Side-chain choices for a minibinder against an Aha1-like domain

How can a small helical protein grip a site that mixes aromatic rings, flexible polar side chains and a helix studded with glycine and alanine? The target here is an Activator of Hsp90 ATPase homologue 1/2-like C-terminal domain-containing protein.

Target sequence: MNETRSVVVEREIAHPPEKIWRALTQPHLMEEWLMKNDFSPVVGHRFNLRGEWGGVLDCEVLAVEPNKRLSYAWNFAHEDPAYDLKSVVTFTLVPTSTGTQLRMEQVGFRPDQRQAYGGAKAGWQQFFENLERVLAGLN

Starting minibinder: SAARKQYEASRDVVEDFADPGDEDALEALEENSGNVKILRKLLSEFVERKAKKWGEHSPEAKKIRGAAEAFYQLQAPLN

This is the structural model for those sequences.
């Protein structure tokens, strides 16, 4: 049986869940911390994330629980199957006394997908650093 | 931290494709392990140098570029 691995990044963010939810779901805010996109928070909506490196990710919204949980497919197509990716990203938001516990989990990395796995570990740290900066400037 | 994770992931890519002449590339990553922008530049330069050395259309160049693309898909925007 092939096992898949996951990447988990969690942060206590000093903002209420409703504010974080806006940043996770409004395309113009997502462009600032994540990527250019045509996201819509509708289950079944297919969209792209377009990286500054020139690549395109194929995504599909899987779950929307306002202010609580967002999940979407994060797929990268490549001619060499060693370098494609089929994955699911899930955000959960839990209110705390000082803000919100934000958790991202990306599942679906095969053991031989070391570069994507390492990229996800590094990238989600930077994505969340950018997200916190976006939140600080947002009303 | 994002920089530490970027350094570790970039080092792993370089180690996967390095030959004995590439120790300067590994040293440069370690020297800049706190700076995401520099780490990204160093990795990109390594990938392009190796691809050119092997020949742009060689199987080896395709492999390192595929590995790089698999890694790059998770890059956050630069400020």
């Amino acid at each position: 049986m092939n096992e898949t691995r996951s990447v988990v990044v969690e942060r206590e963010i000093a903002h209420p869940p409703e504010k974080i939810w806006r940043a996770l779901t409004q395309p113009h805010l997502m462009e600032e911390w994540l990527m250019k996109n045509d996201f819509s928070p509708v289950v079944g909506h297919r969209f792209n994330l377009r990286g500054e490196w020139g690549g395109v990710l194929d995504c599909e919204v899987l779950a929307v629980e306002p202010n609580k949980r967002l999940s979407y497919a994060w797929n990268f197509a490549h001619e060499d199957p060693a370098y494609d990716l089929k994955s699911v990203v899930t955000f959960t938001l839990v209110p705390t006394s000082t803000g919100t516990q934000l958790r991202m989990e990306q599942v679906g990395f095969r053991p031989d997908q070391r570069q994507a796995y390492g990229g996800a570990k590094a990238g989600w740290q930077q994505f969340f650093e950018n997200l916190e900066r976006v939140l600080a400037g947002l009303n | 931290s994002a920089a530490r994770k970027q350094y570790e992931a970039s080092r792993d890519v370089v180690e996967d494709f390095a030959d004995p002449g590439d120790e300067d590339a590994l040293e440069a990553l370690e020297e800049n392990s706190g700076n995401v922008k520099i780490l990204r530049k160093l990795l990109s330069e390594f990938v392009e140098r190796k691809a050119k050395k092997w020949g742009e259309h060689s199987p080896e160049a395709k492999k390192i570029r595929g590995a790089a693309e698999a890694f790059y898909q998770l890059q956050a925007p630069l400020n």

Every structure and binding effect below is predicted by computer, not measured. Each step makes one substitution in the binder and is judged against the incumbent, the best design so far.

1. Does G66I make the binder hold the target better? Gly66, in binder helix 4, only grazes the target's His78 and Tyr83. No, predicted binding is far worse, and Gly66 stays. The variant has no reliable docked arrangement, so the reason is uncertain, but there may be no room for a branched side chain here.

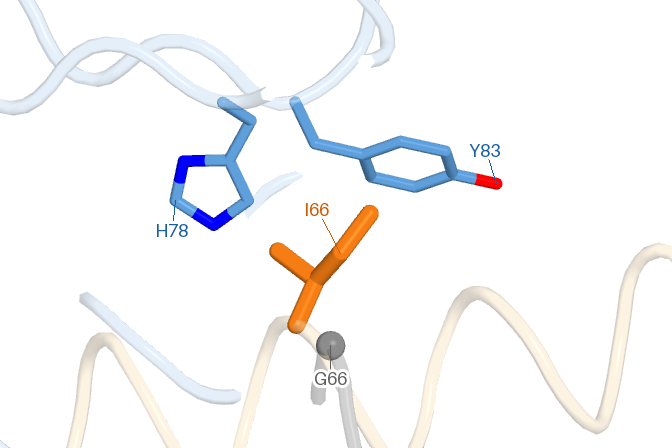
G66I beside target His78 and Tyr83, with the old residue in gray, the new one in orange and target residues in blue. The close-ups each come from a single predicted structure, whose polar contacts are dashed; some don't hold up in repeat predictions, and the text doesn't count them.

2. Is binding tighter, looser or the same with P77L? Pro77, in the binder's terminal loop, rests on target Trp33 and Leu34 and shares a backbone hydrogen bond with Asn130. Far looser, by prediction, so proline remains. No convincing placement emerges for the variant. Proline's ring probably shapes the loop for those contacts.

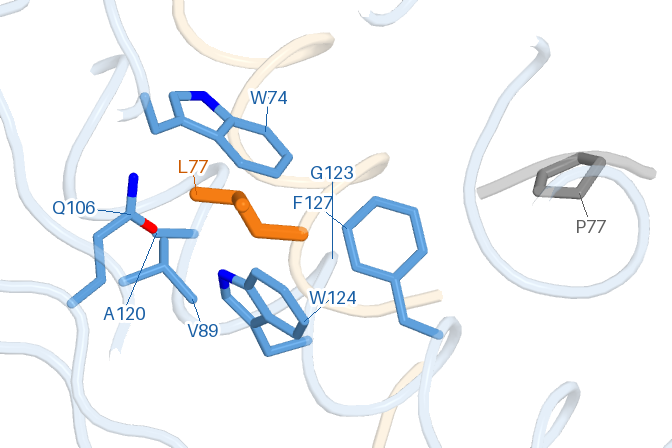
P77L, laid onto the earlier design's pose, with target residues including Trp74, Trp124 and Phe127.

3. How would A67R change the interaction? Ala67, in binder helix 4, lies against target Tyr83 and Gln115. It is predicted to weaken it greatly, and the incumbent stands. Arginine touches the same residues, but the binder loses Asp16's salt bridge to Arg114, Lys63's backbone hydrogen bond to Tyr83 and Ala2's contact with Gln126. Its bulk may shift the whole binder.

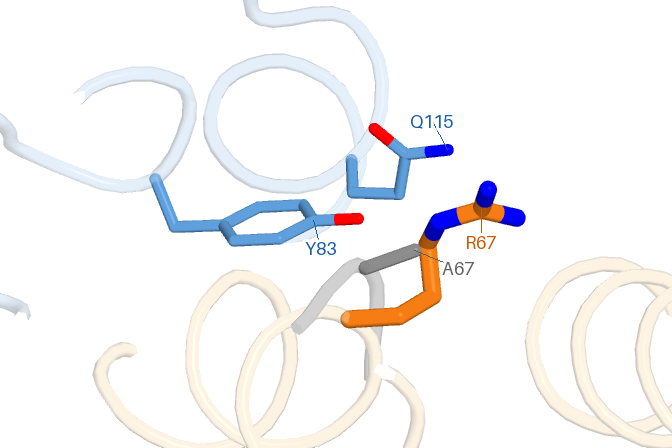
A67R with target Tyr83 and Gln115.

4. Does A9H improve binding? Ala9, in binder helix 1, sits on target Gly118. No, computed binding is far worse, and alanine is retained. The variant cannot be placed with confidence. A methyl group facing glycine lets helices approach closely, which an imidazole ring would plausibly prevent.

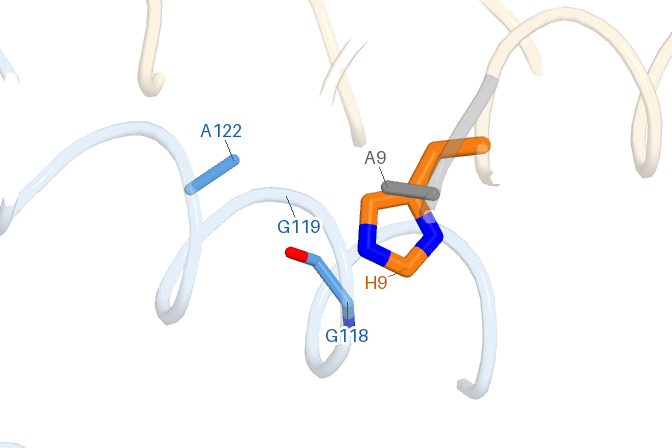
A9H with target Gly118, Gly119 and Ala122.

5. What is the verdict on K5A: tighter, looser or the same? Lys5, in binder helix 1, leans on target Lys121 and Ala122. Tighter, as modelled, and this variant becomes the incumbent. Ala5 touches only Ala122, while binder Leu74 gains contact with target Trp124. Removing a long, positive side chain beside another lysine may relieve repulsion or crowding.

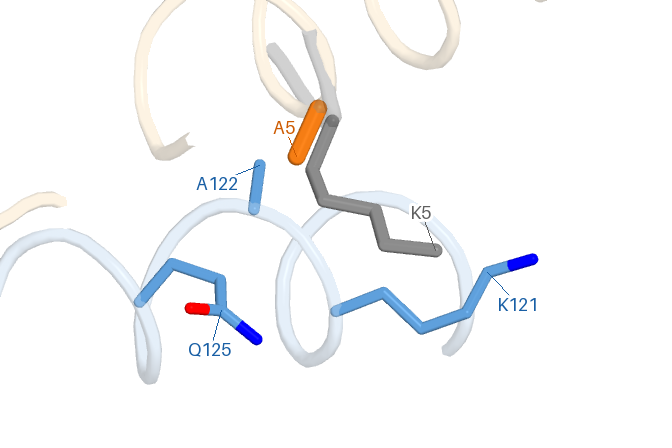
K5A with target Lys121, Ala122 and Gln125.

6. How would V36L affect the interaction? Val36, in binder helix 3, just brushes target Gln126. It is expected to weaken it, so valine stays. Leu36 settles against Gln126, but binder Leu78 loses its own contact with that residue. The longer side chain seems to displace a neighbor without adding anything useful.

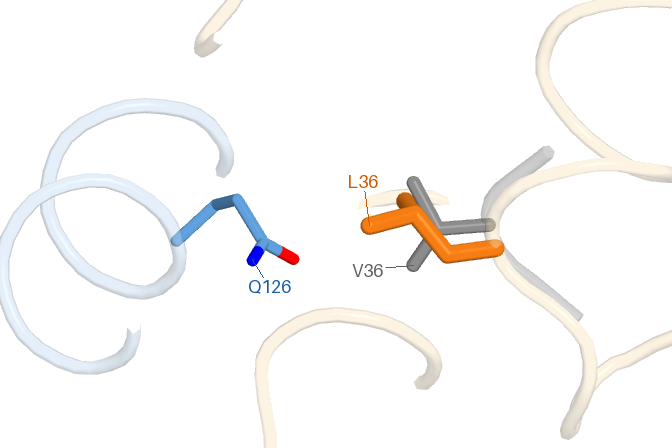
V36L with target Gln126.

7. Does V13F make for better binding? Val13, in binder helix 1, scarcely reaches target Gln115. Yes, predicted binding goes up, and V13F joins K5A in the incumbent. Phe13 lies against Gln115, and binder Ala5 and Ala70 pick up target Gln125 and Ala116 respectively, although binder Glu69 loses its hydrogen bond to His78. The ring likely fills a gap that valine leaves open.

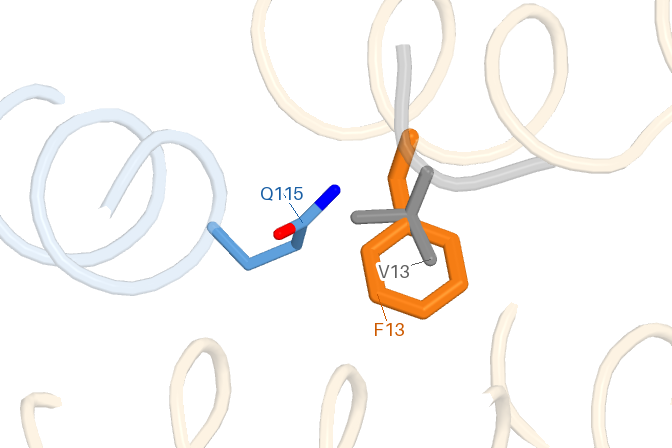
V13F with target Gln115.

8. Tighter, looser or the same with A9L? Ala9 still rests on target Gly118 from binder helix 1. Looser, by prediction, and the substitution is dropped. Leu9 reaches target Lys121 and Ala122 as well as Gly118, and binder Glu69 regains its bond to His78. Since histidine also fares badly here, close helix spacing probably matters more than added contact.

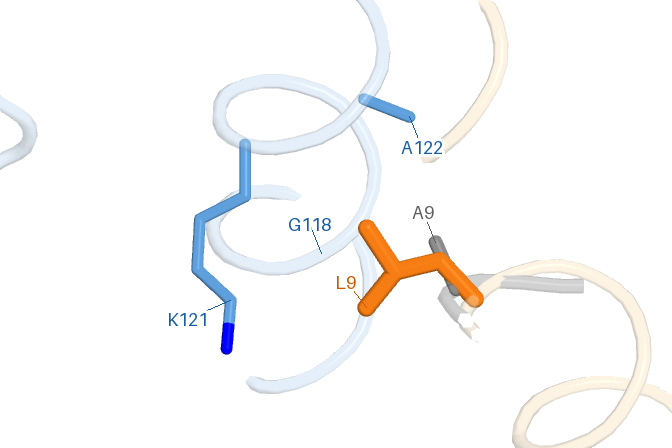
A9L with target Gly118, Lys121 and Ala122.

9. What would K63L do to the interaction? Lys63, in binder helix 4, shares a backbone hydrogen bond with target Tyr83. It is predicted to weaken it, so lysine remains. Leu63 keeps that bond and binder Glu69 bonds to His78, but binder Gln73 and Leu74 lose contact with target Leu57 and Phe127 respectively. The contacts at position 63 do not explain the decline.

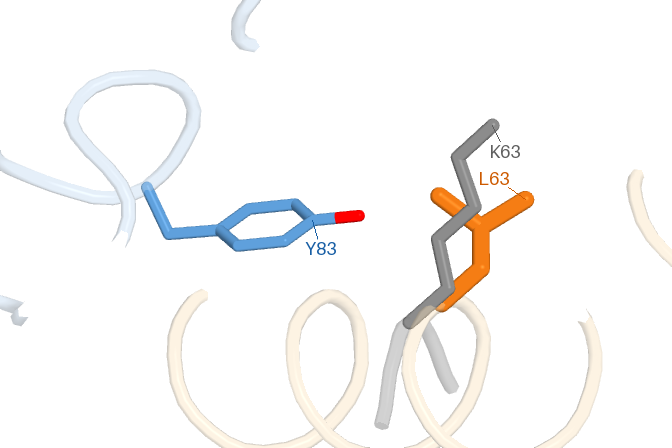
K63L with target Tyr83.

10. Does F71Q help the binder bind? Phe71, in binder helix 4, covers target Gln115, Gly118 and Gly119. No, computed binding stays about the same, and the incumbent is kept. Gln71 touches only Gln115. Binder Gln6 gains target Ala122, while binder Ala2, Ala5 and Ala70 lose some packing. The ring's cover over the glycines appears dispensable, or is offset elsewhere.

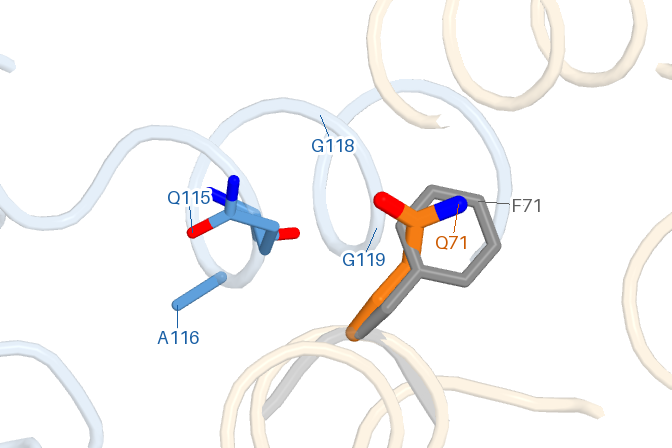
F71Q with target Gln115, Ala116, Gly118 and Gly119.

11. Does F13N leave binding tighter, looser or the same? Phe13, in binder helix 1, presses on target Gln115. Far looser, as modelled, so phenylalanine stays. Asn13 hardly reaches Gln115, and binder Ala2, Ala5 and Ala70 lose target Glu129, Gln125 and Ala116 respectively. Taken with valine, this suggests that reach and a broad nonpolar face count here, even opposite a polar residue.

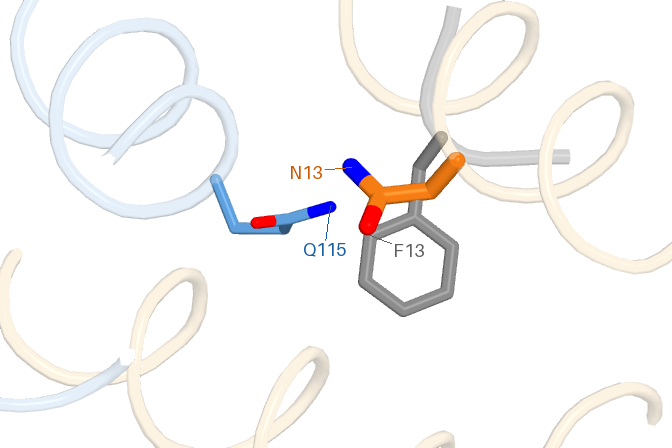
F13N with target Gln115.

12. How would A70I alter the interaction? Ala70, in binder helix 4, nestles against target Tyr83 and Ala116. It is expected to weaken it, and the incumbent holds. Ile70 keeps both partners and binder Glu69 bonds to His78, but binder Ala67, Glu69 and Leu74 lose packing on target Tyr83, Phe76 and Phe127 respectively. Isoleucine may wedge the helix outward.

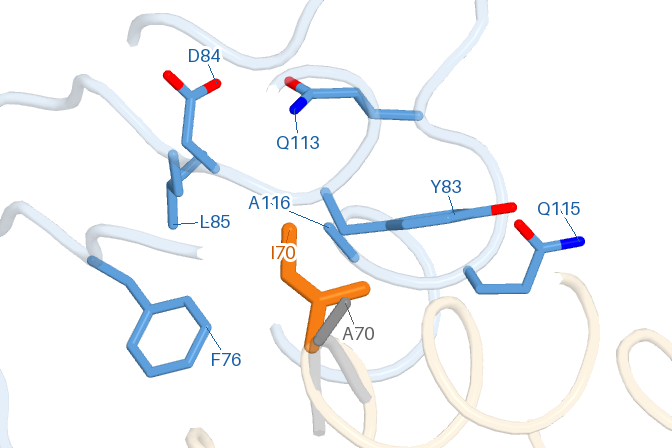
A70I with target residues including Phe76, Tyr83 and Ala116.

13. Is binding better with Y72F? Tyr72, in binder helix 4, lies on target Trp53 and shares a backbone hydrogen bond with it. No, predicted binding is about the same, and tyrosine is retained. Phe72 keeps the packing without the hydrogen bond, which suggests that the bond contributes little.

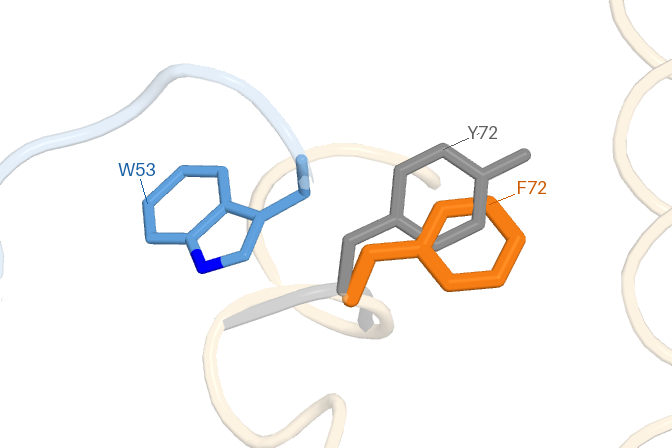
Y72F with target Trp53.

14. What is the verdict on A70L: tighter, looser or the same? Again the binder's helix 4 alanine touches target Tyr83 and Ala116. Looser, by computation, so Ala70 stays. Leu70 keeps those contacts and binder Phe17 reaches target Gln115, but binder Lys63 and Tyr72 lose their backbone hydrogen bonds and Ala67 leaves Tyr83. With isoleucine also unfavorable, size is a likelier cause than branching pattern.

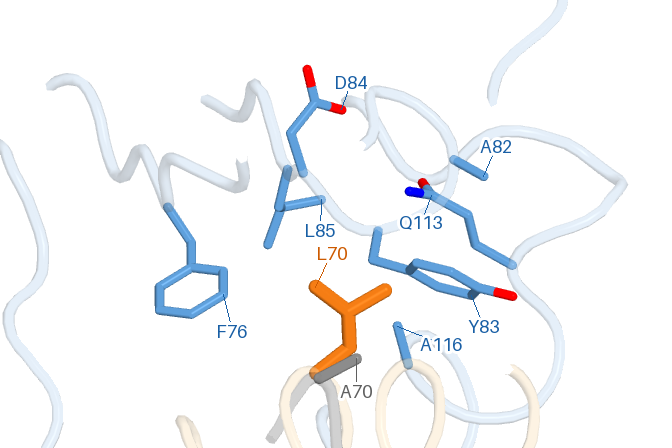
A70L with target residues including Tyr83, Leu85 and Ala116.

15. How would K62N change the interaction? Lys62, in binder helix 4, forms a salt bridge with target Glu79. By prediction, it likely wouldn't change it, and lysine remains. Asn62 makes no lasting target contact; binder Glu69 regains its bond to His78, and binder Leu74 loses Phe127. The bridge may be worth little because water competes for both charges.

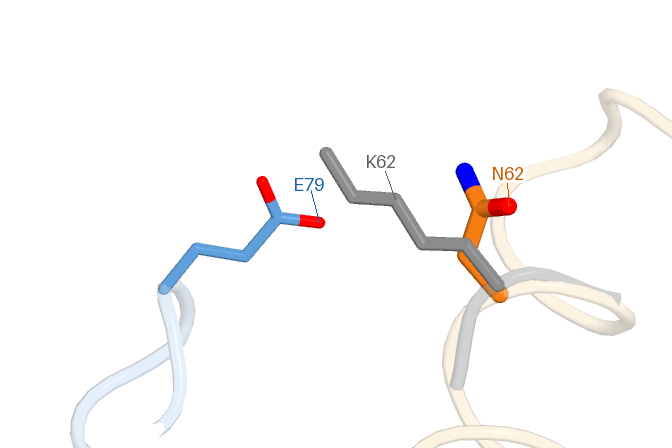
K62N with target Glu79.

16. Does L74F improve the binder's hold? Leu74, at the end of binder helix 4, touches target Trp74, Gly119, Ala120, Trp124 and Phe127. Yes, predicted binding goes up, and the variant becomes the incumbent. Phe74 exchanges Trp124 and Phe127 for target Leu85, Gln106, Phe109 and Ala116. Binder Gln75 and Pro77 gain target Trp53 and Leu34 respectively, while binder Tyr72 loses its hydrogen bond. The larger ring probably fills this mostly nonpolar pocket more completely.

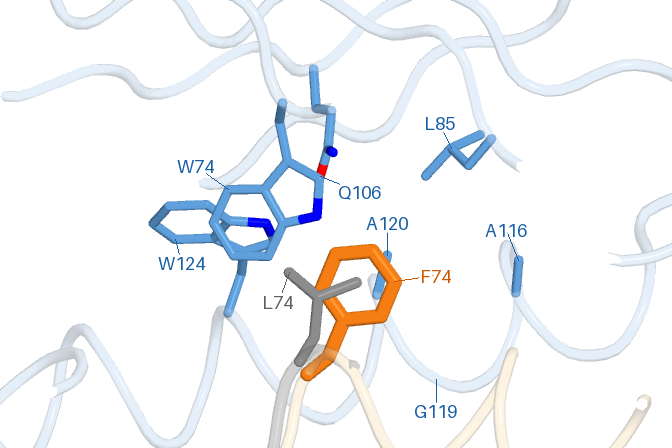
L74F with target residues including Trp74, Leu85, Gln106 and Ala116.

The best design overall carries K5A/V13F/L74F and is predicted to bind far better than the start, with a confidently modelled interface.

Final sequence: SAARAQYEASRDFVEDFADPGDEDALEALEENSGNVKILRKLLSEFVERKAKKWGEHSPEAKKIRGAAEAFYQFQAPLN

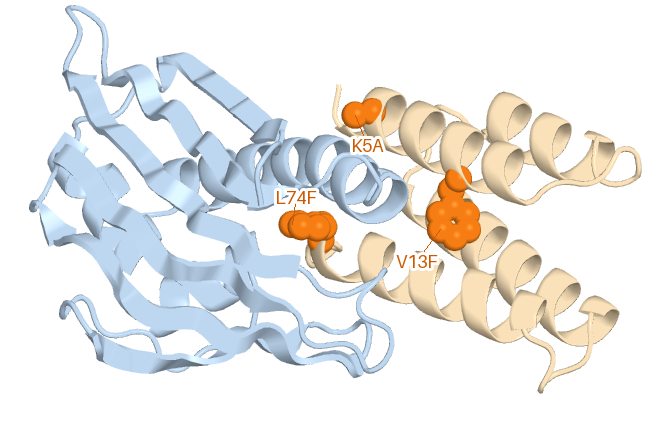
The whole final complex, with the target in pale blue, the binder in pale orange and the K5A/V13F/L74F side chains as orange spheres.

What does this target want from a binder? The predictions favor an interface carried by binder helices 1 and 4 and the terminal loop, with large rings where there seems to be room. Phenylalanine at binder position 74 suits the pocket lined by target Trp74, Leu85 and Phe109, and phenylalanine at 13 reaches target Gln115. In the loop, proline is favored at 77, against target Trp33 and Leu34. Binder Asp16, Glu69 and Gln73 add polar links to target Arg114, His78 and Trp74 respectively, though no step tests them directly.

Where the surfaces approach closely, the predictions favor small binder residues: alanine at 5, 9, 67 and 70, and glycine at 66. They tolerate losing the salt bridge at 62, the ring at 71 or the hydroxyl at 72, each taken alone. They argue against leucine at 36, 63 or 77, a short polar residue at 13, and extra bulk at the close-fitting positions, even when it touches more of the target.